# Nanobody replacements at an interface with Cas2

The target is the CRISPR-associated protein Cas2 from Gammaproteobacteria.

Target sequence: MATYLVMYDLVKHKDYNRLIEQIKTYPKWARPLESVWIIVCDQSSAEVRDHLMKFIDADDKLLVVKSGNYGAWKGITTTVSDWMKNNL

Starting nanobody, numbered sequentially: QVQLVESGGGLVQAGGSLRLSCAASGRTDSIGTMAWFRQAPGKEREFVAAVLWSGSTYYADSVKGRFTISRDNAKNTVFLQMNSLKPEDTAVYYCAASEVNDALYTTEEYDYWGQGTQVTVSS

Folding the sequences together gives this model.
């Protein structure tokens, strides 16, 4: 299992909802920011990118980065904060 | 913000059935686990059932085989089908939703709560 940050920059349209639904298919996830999700899965970063890029447009941006196991944050809910402490 | 609104509570005879519904509205994209808790007078709020975004379900031992939780992800709605009701099921039933997808048994894992709906089971 590895933890990834999934980050995107999307143009407004219906494909946004499709991307979110696909992110939610991963075994564990949280959404600390509007365009940032954290997921835990057995796939590589390239495999996650290849899966999710099918659900965005050609002019959208997608970035998948493996967690370095450390982080600092501000203004995130207690539930997501506790989750991140346990899963980054 | 997410708002949760329960419905379907009421008075029912022992052995009867009720179906609770809870609709989520607002910024629902981040909702993972949805759940039902209940609180009887003089008792702590206790876990009843949870359903993950994937559809996986979890139940308190006291309700297994009698209660069924389900959800409609398109409508952001969770349901609790309560069969073979007993007087000890009498409580206020609360809908809950979490911003993570692996919340289960504890109230601290849930970010949003409904106002509650009364279920009363008479003998």
């Amino acid at each position: 299992m590895a933890t990834y940050l999934v980050m995107y920059d999307l143009v407004k349209h219906k494909d946004y909802n499709r991307l979110i639904e696909q992110i939610k298919t991963y075994p564990k996830w949280a959404r600390p920011l509007e365009s940032v999700w954290i997921i835990v899965c057995d796939q590589s970063s390239a495999e996650v990118r290849d899966h999710l890029m099918k659900f965005i447009d050609a002019d959208d941006k997608l970035l998948v980065v493996k967690s370095g196991n450390y982080g600092a944050w501000k203004g995130i809910t207690t539930t997501v904060s506790d989750w991140m402490k346990n899963n980054l | 913000q997410v708002q949760l609104v329960e419905s379907g509570g009421g008075l029912v005879q022992a052995g009867g059935s009720l179906r609770l519904s809870c609709a989520a509205s607002g910024r629902t994209d981040s909702i993972g686990t949805m759940a039902w808790f209940r609180q009887a007078p003089g008792k702590e709020r206790e876990f009843v059932a949870a359903v993950l975004w994937s559809g996986s379900t979890y139940y308190a031992d006291s309700v297994k085989g009698r209660f069924t939780i389900s959800r409609d992800n398109a409508k952001n709605t969770v349901f609790l089908q309560m069969n073979s009701l007993k007087p000890e099921d009498t409580a206020v039933y609360y809908c809950a939703a979490s911003e993570v997808n692996d919340a289960l048994y504890t109230t601290e894992e849930y970010d949003y709560w409904g106002q509650g709906t009364q279920v009363t089971v008479s003998s």

All structures and outcomes here are computed predictions, plausible but untested by experiment.

## CDR1 and CDR3

The first mutant combines I31T in the binder's CDR1 with A103P in CDR3 and is a far better predicted binder than the starting design. Residue 31 hydrogen-bonds to target K24 through its backbone with either side chain, and residue 103 makes no lasting contact in either form. Binder D102 gains packing against target W83, while binder D29 and N101 lose some contacts. These shifts do not explain so large a gain. Both replacements are carried forward in the running best.

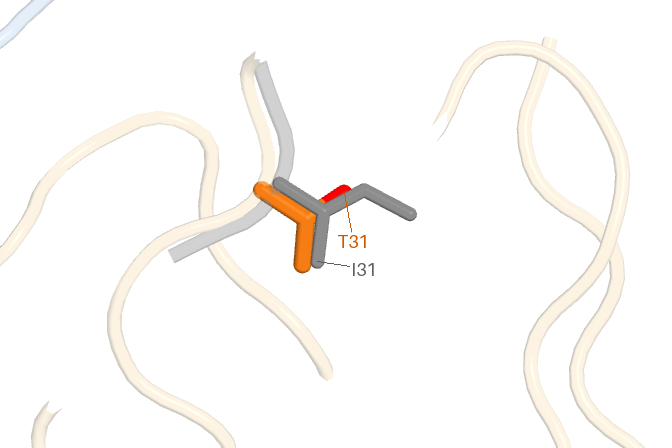
The I31T site, with the old side chain gray and the new one orange; target residues, blue in close-ups, are too distant to be drawn here. Dashes in these pictures mark polar contacts in a single prediction; the text goes by what most predictions agree on, which may be fewer bonds.

S30K with D111S scores about level with the running best, and neither is kept. Binder S30 hydrogen-bonds to target R31, and binder D111 to target T79, whereas the new side chains only graze the surface. Added packing, of binder E99 on target T77 and V80 and of binder V100 on target A30, may offset the lost bonds.

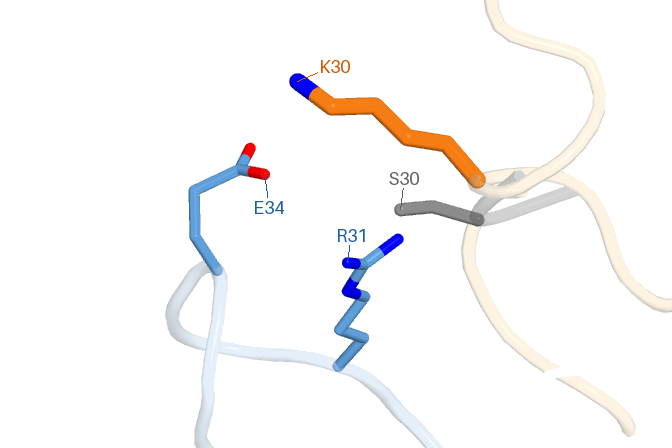
S30K beside target R31 and E34.

Pairing R27K in CDR1 with S98Y in CDR3 is predicted to impair binding severely. Lysine keeps the positive charge but loses arginine's salt bridge to target E34, perhaps because it has less reach. The tyrosine rests against target T79, which serine hardly reaches. The lost bridge is a plausible cause, though a cost from the bulkier residue 98 cannot be excluded.

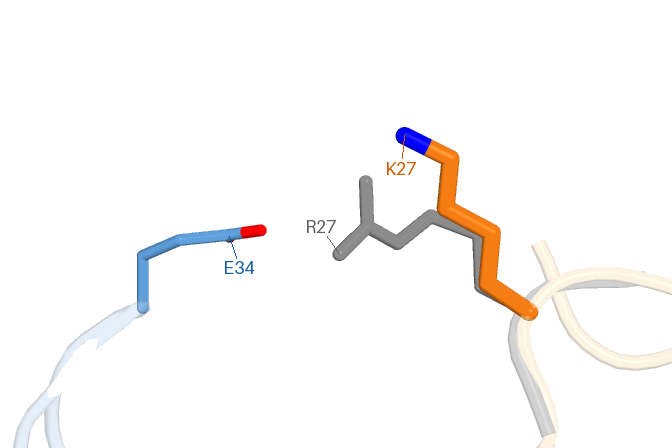
R27K with target E34.

## Around target W29 and the T79–W83 helix

The mutant carrying S30T and N101T scores far below the running best. Before the change, N101 in the binder's CDR3 hydrogen-bonds to the backbone of target P27, packs against target W29 and pairs with it backbone to backbone. The mutant cannot be placed reliably, so its contacts are unknown. Threonine branches close to the main chain and may fit poorly against this strand.

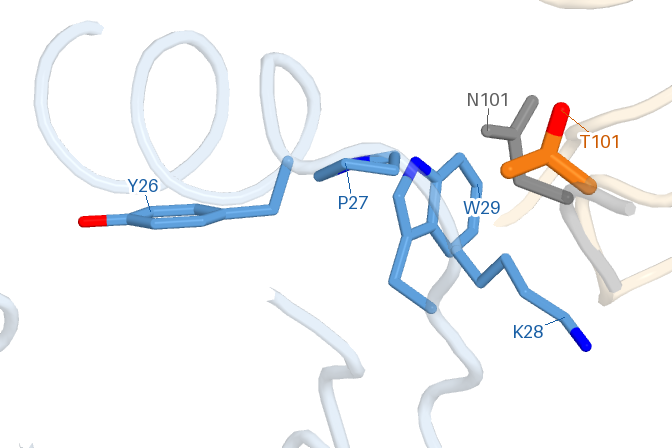
N101T with target Y26, P27, K28 and W29.

W53F in CDR2 together with V100I in CDR3 leaves predicted binding essentially unchanged, and the running best stands. Phenylalanine lies against target K24 as tryptophan does. Isoleucine retains valine's packing on target T79, V80 and W83 and also reaches A30. This largely hydrophobic patch seems to accept a slightly larger side chain without clear benefit.

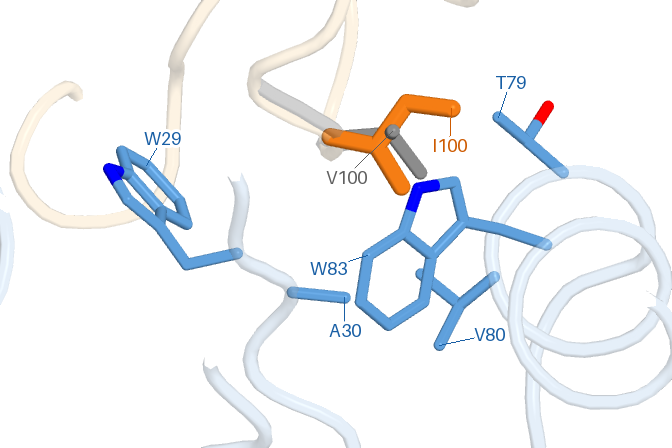
V100I among target W29, A30, T79, V80 and W83.

N101G with E109Y, both in CDR3, gives a far poorer predicted binder. Glycine preserves the main-chain bond to target W29 but gives up the packing there and the hydrogen bond to target P27. Binder residue 109 only skims target T79 in either form, so the contacts point toward the missing side chain at 101, without isolating it.

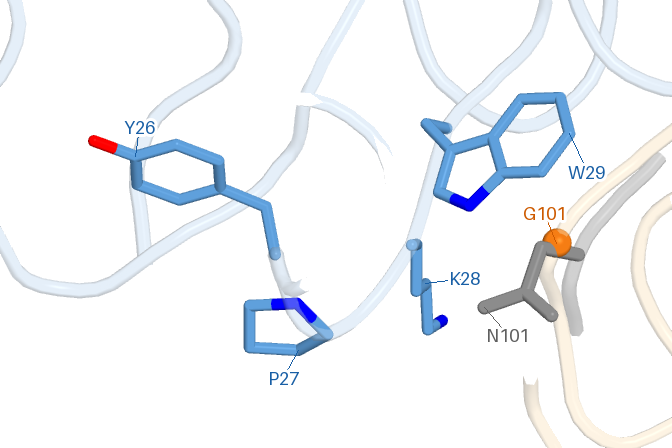
N101G beside target Y26, P27, K28 and W29.

Introducing S30Y and N101W is predicted to impair binding greatly. Large aromatics replace the small polar residues that bond to target R31 and P27, and no dependable bound arrangement emerges. Crowding at either site could be responsible.

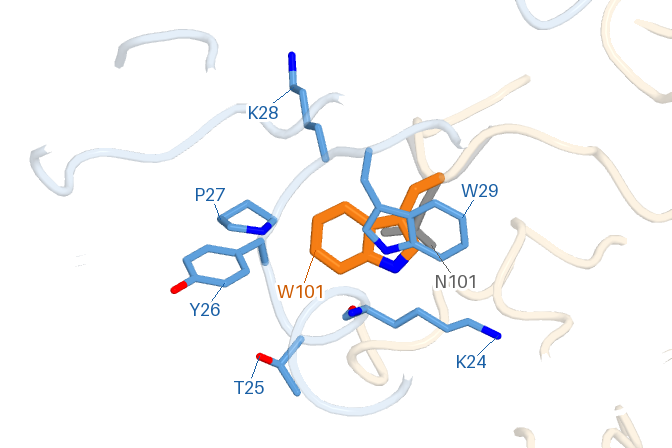
N101W laid onto the earlier design's pose, with target K24 through W29.

Combining the reversion T31I with N101G yields a poorer predicted binder. Binder residue 31 keeps its backbone bond to target K24, while glycine again loses the bond to target P27 and the packing on W29. A decline with a different partner replacement strengthens the inference that the side chain at 101 matters.

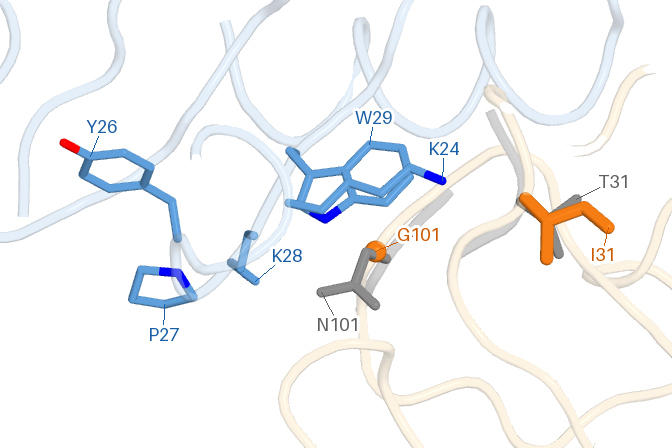
N101G and T31I with target K24 and Y26 through W29.

## Around target K24 and the adjoining strand

T31D with E108G scores far below the running best. The aspartate packs against target K24 and forms a salt bridge with it, in place of the backbone bond. However, binder R27 loses its bridge to target E34, and binder S30 its bond to target R31. Residue 108 of CDR3 stays at the fringe of target T79. The new charge pair may come at the expense of the wider CDR1 network.

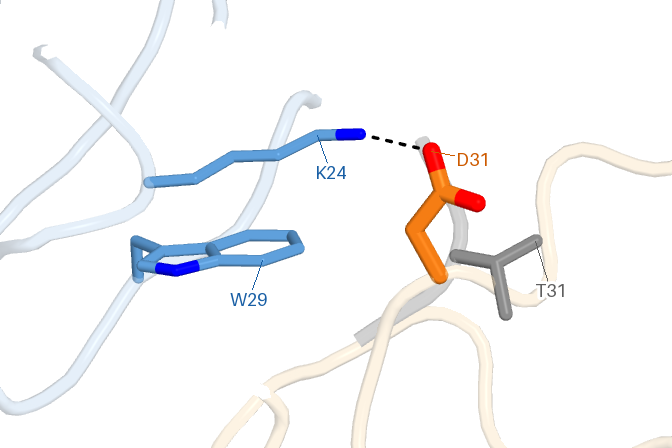
T31D with target K24 and W29.

The V100I and N101V mutant is a much poorer predicted binder. Its position on the target is too uncertain for contacts to be assigned. Since V100I is tolerated alongside W53F, suspicion falls on the valine at 101, which branches like threonine and has no polar group to bond with the backbone of target P27.

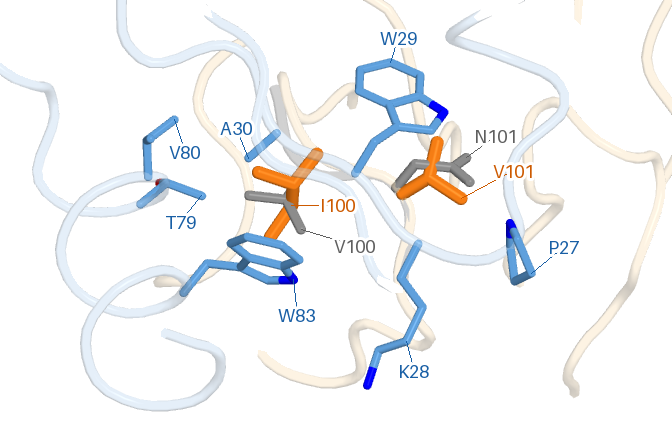
V100I and N101V with target P27 through A30, T79, V80 and W83.

Together, W53Y and N101Q are predicted to improve binding. Glutamine, a methylene longer than asparagine, hydrogen-bonds to the backbone of target K24 and Y26 instead of P27, keeps the contacts with W29 and adds packing on K28. The tyrosine lies against target E21 as well as K24. Binder S54 and V100 also gain packing on target T25 and A30, respectively. The longer amide may suit this stretch of backbone better, but either replacement could supply the gain. Both enter the running best.

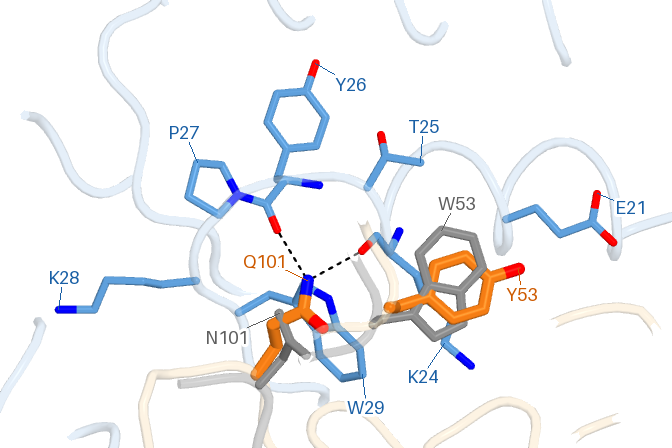
N101Q and W53Y with target E21 and K24 through W29.

## Target R31 and the neighbouring strand

S30D with T31I makes little difference to predicted binding and is not retained. The aspartate turns serine's hydrogen bond with target R31 into a salt bridge, but binder D29 loses its own bridge to that arginine, suggesting a simple exchange of partners. Binder residue 31 holds its backbone bond to target K24. This tolerance of isoleucine hints that A103P contributes to the first mutant's gain, although it is not tested alone.

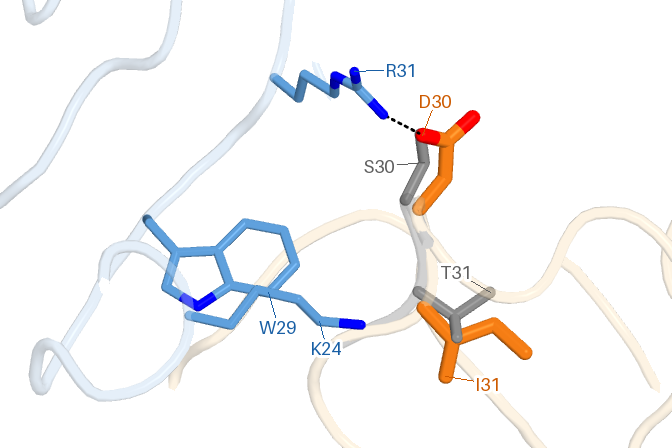
S30D and T31I with target K24, W29 and R31.

With T31I and Q101G, the mutant scores below the running best. Glycine retains only the main-chain bond to target W29, losing glutamine's packing and its bonds to the backbone of target K24 and Y26. Binder I31 still bonds to target K24, but binder S30 releases target R31. The result agrees with the earlier glycine replacements.

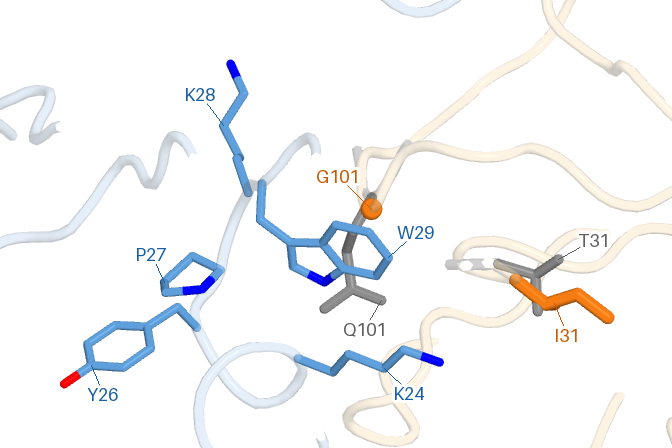
Q101G and T31I beside target K24 and Y26 through W29.

S30R with Y53V scores on a par with the running best, which stays in place. The arginine bridges to target E34 and bonds to the backbone of target R31, but also brings its positive charge near that of R31. Valine keeps the packing on target K24 and loses E21. Binder S54 also leaves target T25, and binder E99 loses its hydrogen bond to target T77. Gains and losses may roughly cancel.

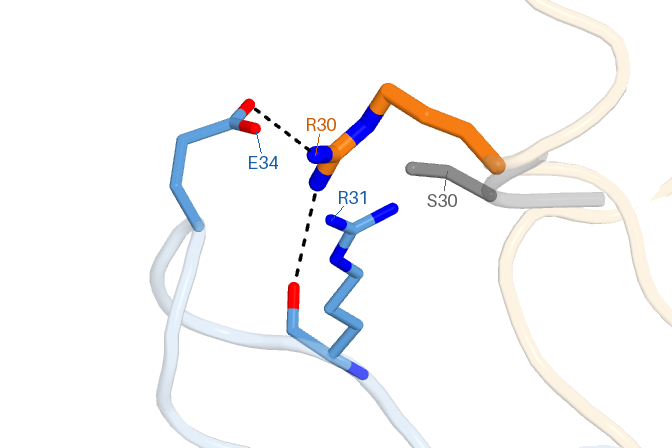
S30R with target R31 and E34.

## The target helices and flanking loops

Y53Q combined with Q101F produces a far poorer predicted binder. No trustworthy placement is found, so any explanation rests on the old contacts. Phenylalanine cannot reproduce glutamine's side-chain bonds to the backbone of target K24 and Y26, and removing the tyrosine ring from target E21 and K24 may add to the cost.

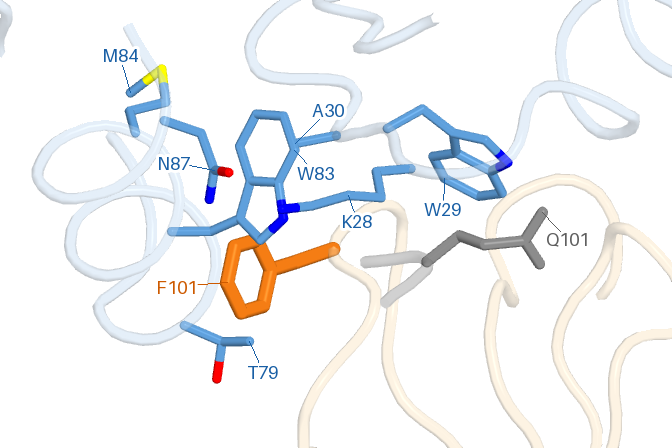
Q101F laid onto the earlier design's pose, with target K28, W29, A30, T79, W83, M84 and N87.

Y53D and V100E together are predicted to impair binding sharply. The bound geometry is again unresolved. In the running best, binder V100 sits among target A30, T79, V80 and W83, where a carboxylate would probably shed water without finding a countercharge. An aspartate at binder position 53 could also repel target E21.

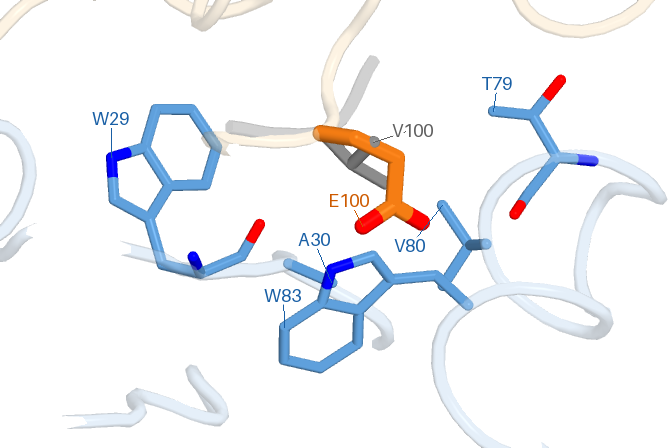
V100E laid onto the earlier design's pose, with target W29, A30, T79, V80 and W83.

D29S in CDR1 with E99Y in CDR3 scores far below the running best. Serine keeps the backbone bond to target K24 but reduces the salt bridge with target R31 to a hydrogen bond. Tyrosine packs against target T77 and V80 but lacks glutamate's hydrogen bond to T77. Losing either acidic group could account for the drop.

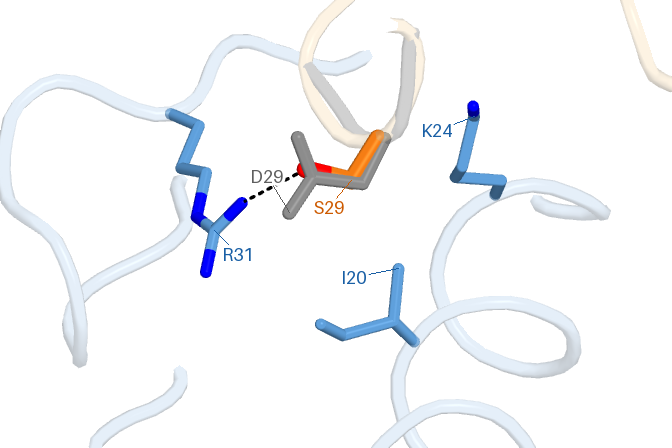
D29S with target I20, K24 and R31.

## The whole interface

The best design overall carries I31T, W53Y, N101Q and A103P. It is a far better predicted binder than the starting nanobody, and its interface is modelled with confidence.

Final sequence: QVQLVESGGGLVQAGGSLRLSCAASGRTDSTGTMAWFRQAPGKEREFVAAVLYSGSTYYADSVKGRFTISRDNAKNTVFLQMNSLKPEDTAVYYCAASEVQDPLYTTEEYDYWGQGTQVTVSS

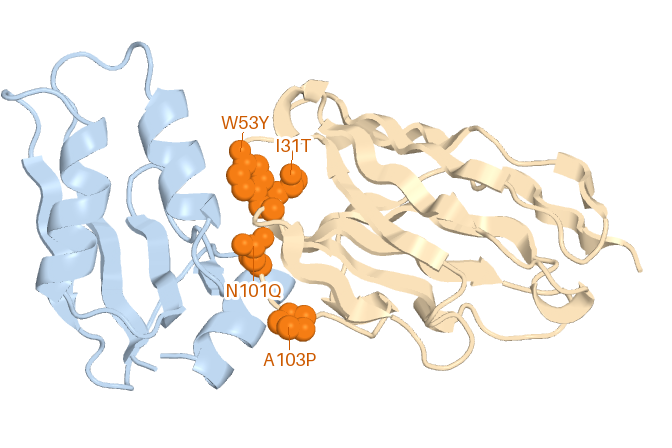
The final complex, with the target pale blue, the binder pale orange and the side chains that differ from the start as orange spheres.

In CDR3, the predictions favor an aliphatic residue followed by an amide. Valine or isoleucine at binder position 100 fits against target A30, T79, V80 and W83. At 101, glutamine, as in the best design, or asparagine bonds to the target backbone and packs against W29. Binder D102, never varied, pairs with target K28 and bonds to W83. Proline at 103 and threonine at 31 are favored as a pair, for reasons the contacts leave unclear.

Around this core, the predictions favor keeping binder R27 opposite target E34, binder D29 opposite target R31 and binder E99 beside target T77, with the CDR1 backbone bonded to target K24. Binder positions 30 and 53 appear more permissive: the former accepts serine or either charge, and the latter aromatics or valine.

The replacements to avoid, each inferred from paired changes, are glycine, threonine, valine or aromatics at binder position 101, acidic residues at 31, 53 or 100, and those that remove a CDR1 salt bridge without supplying another.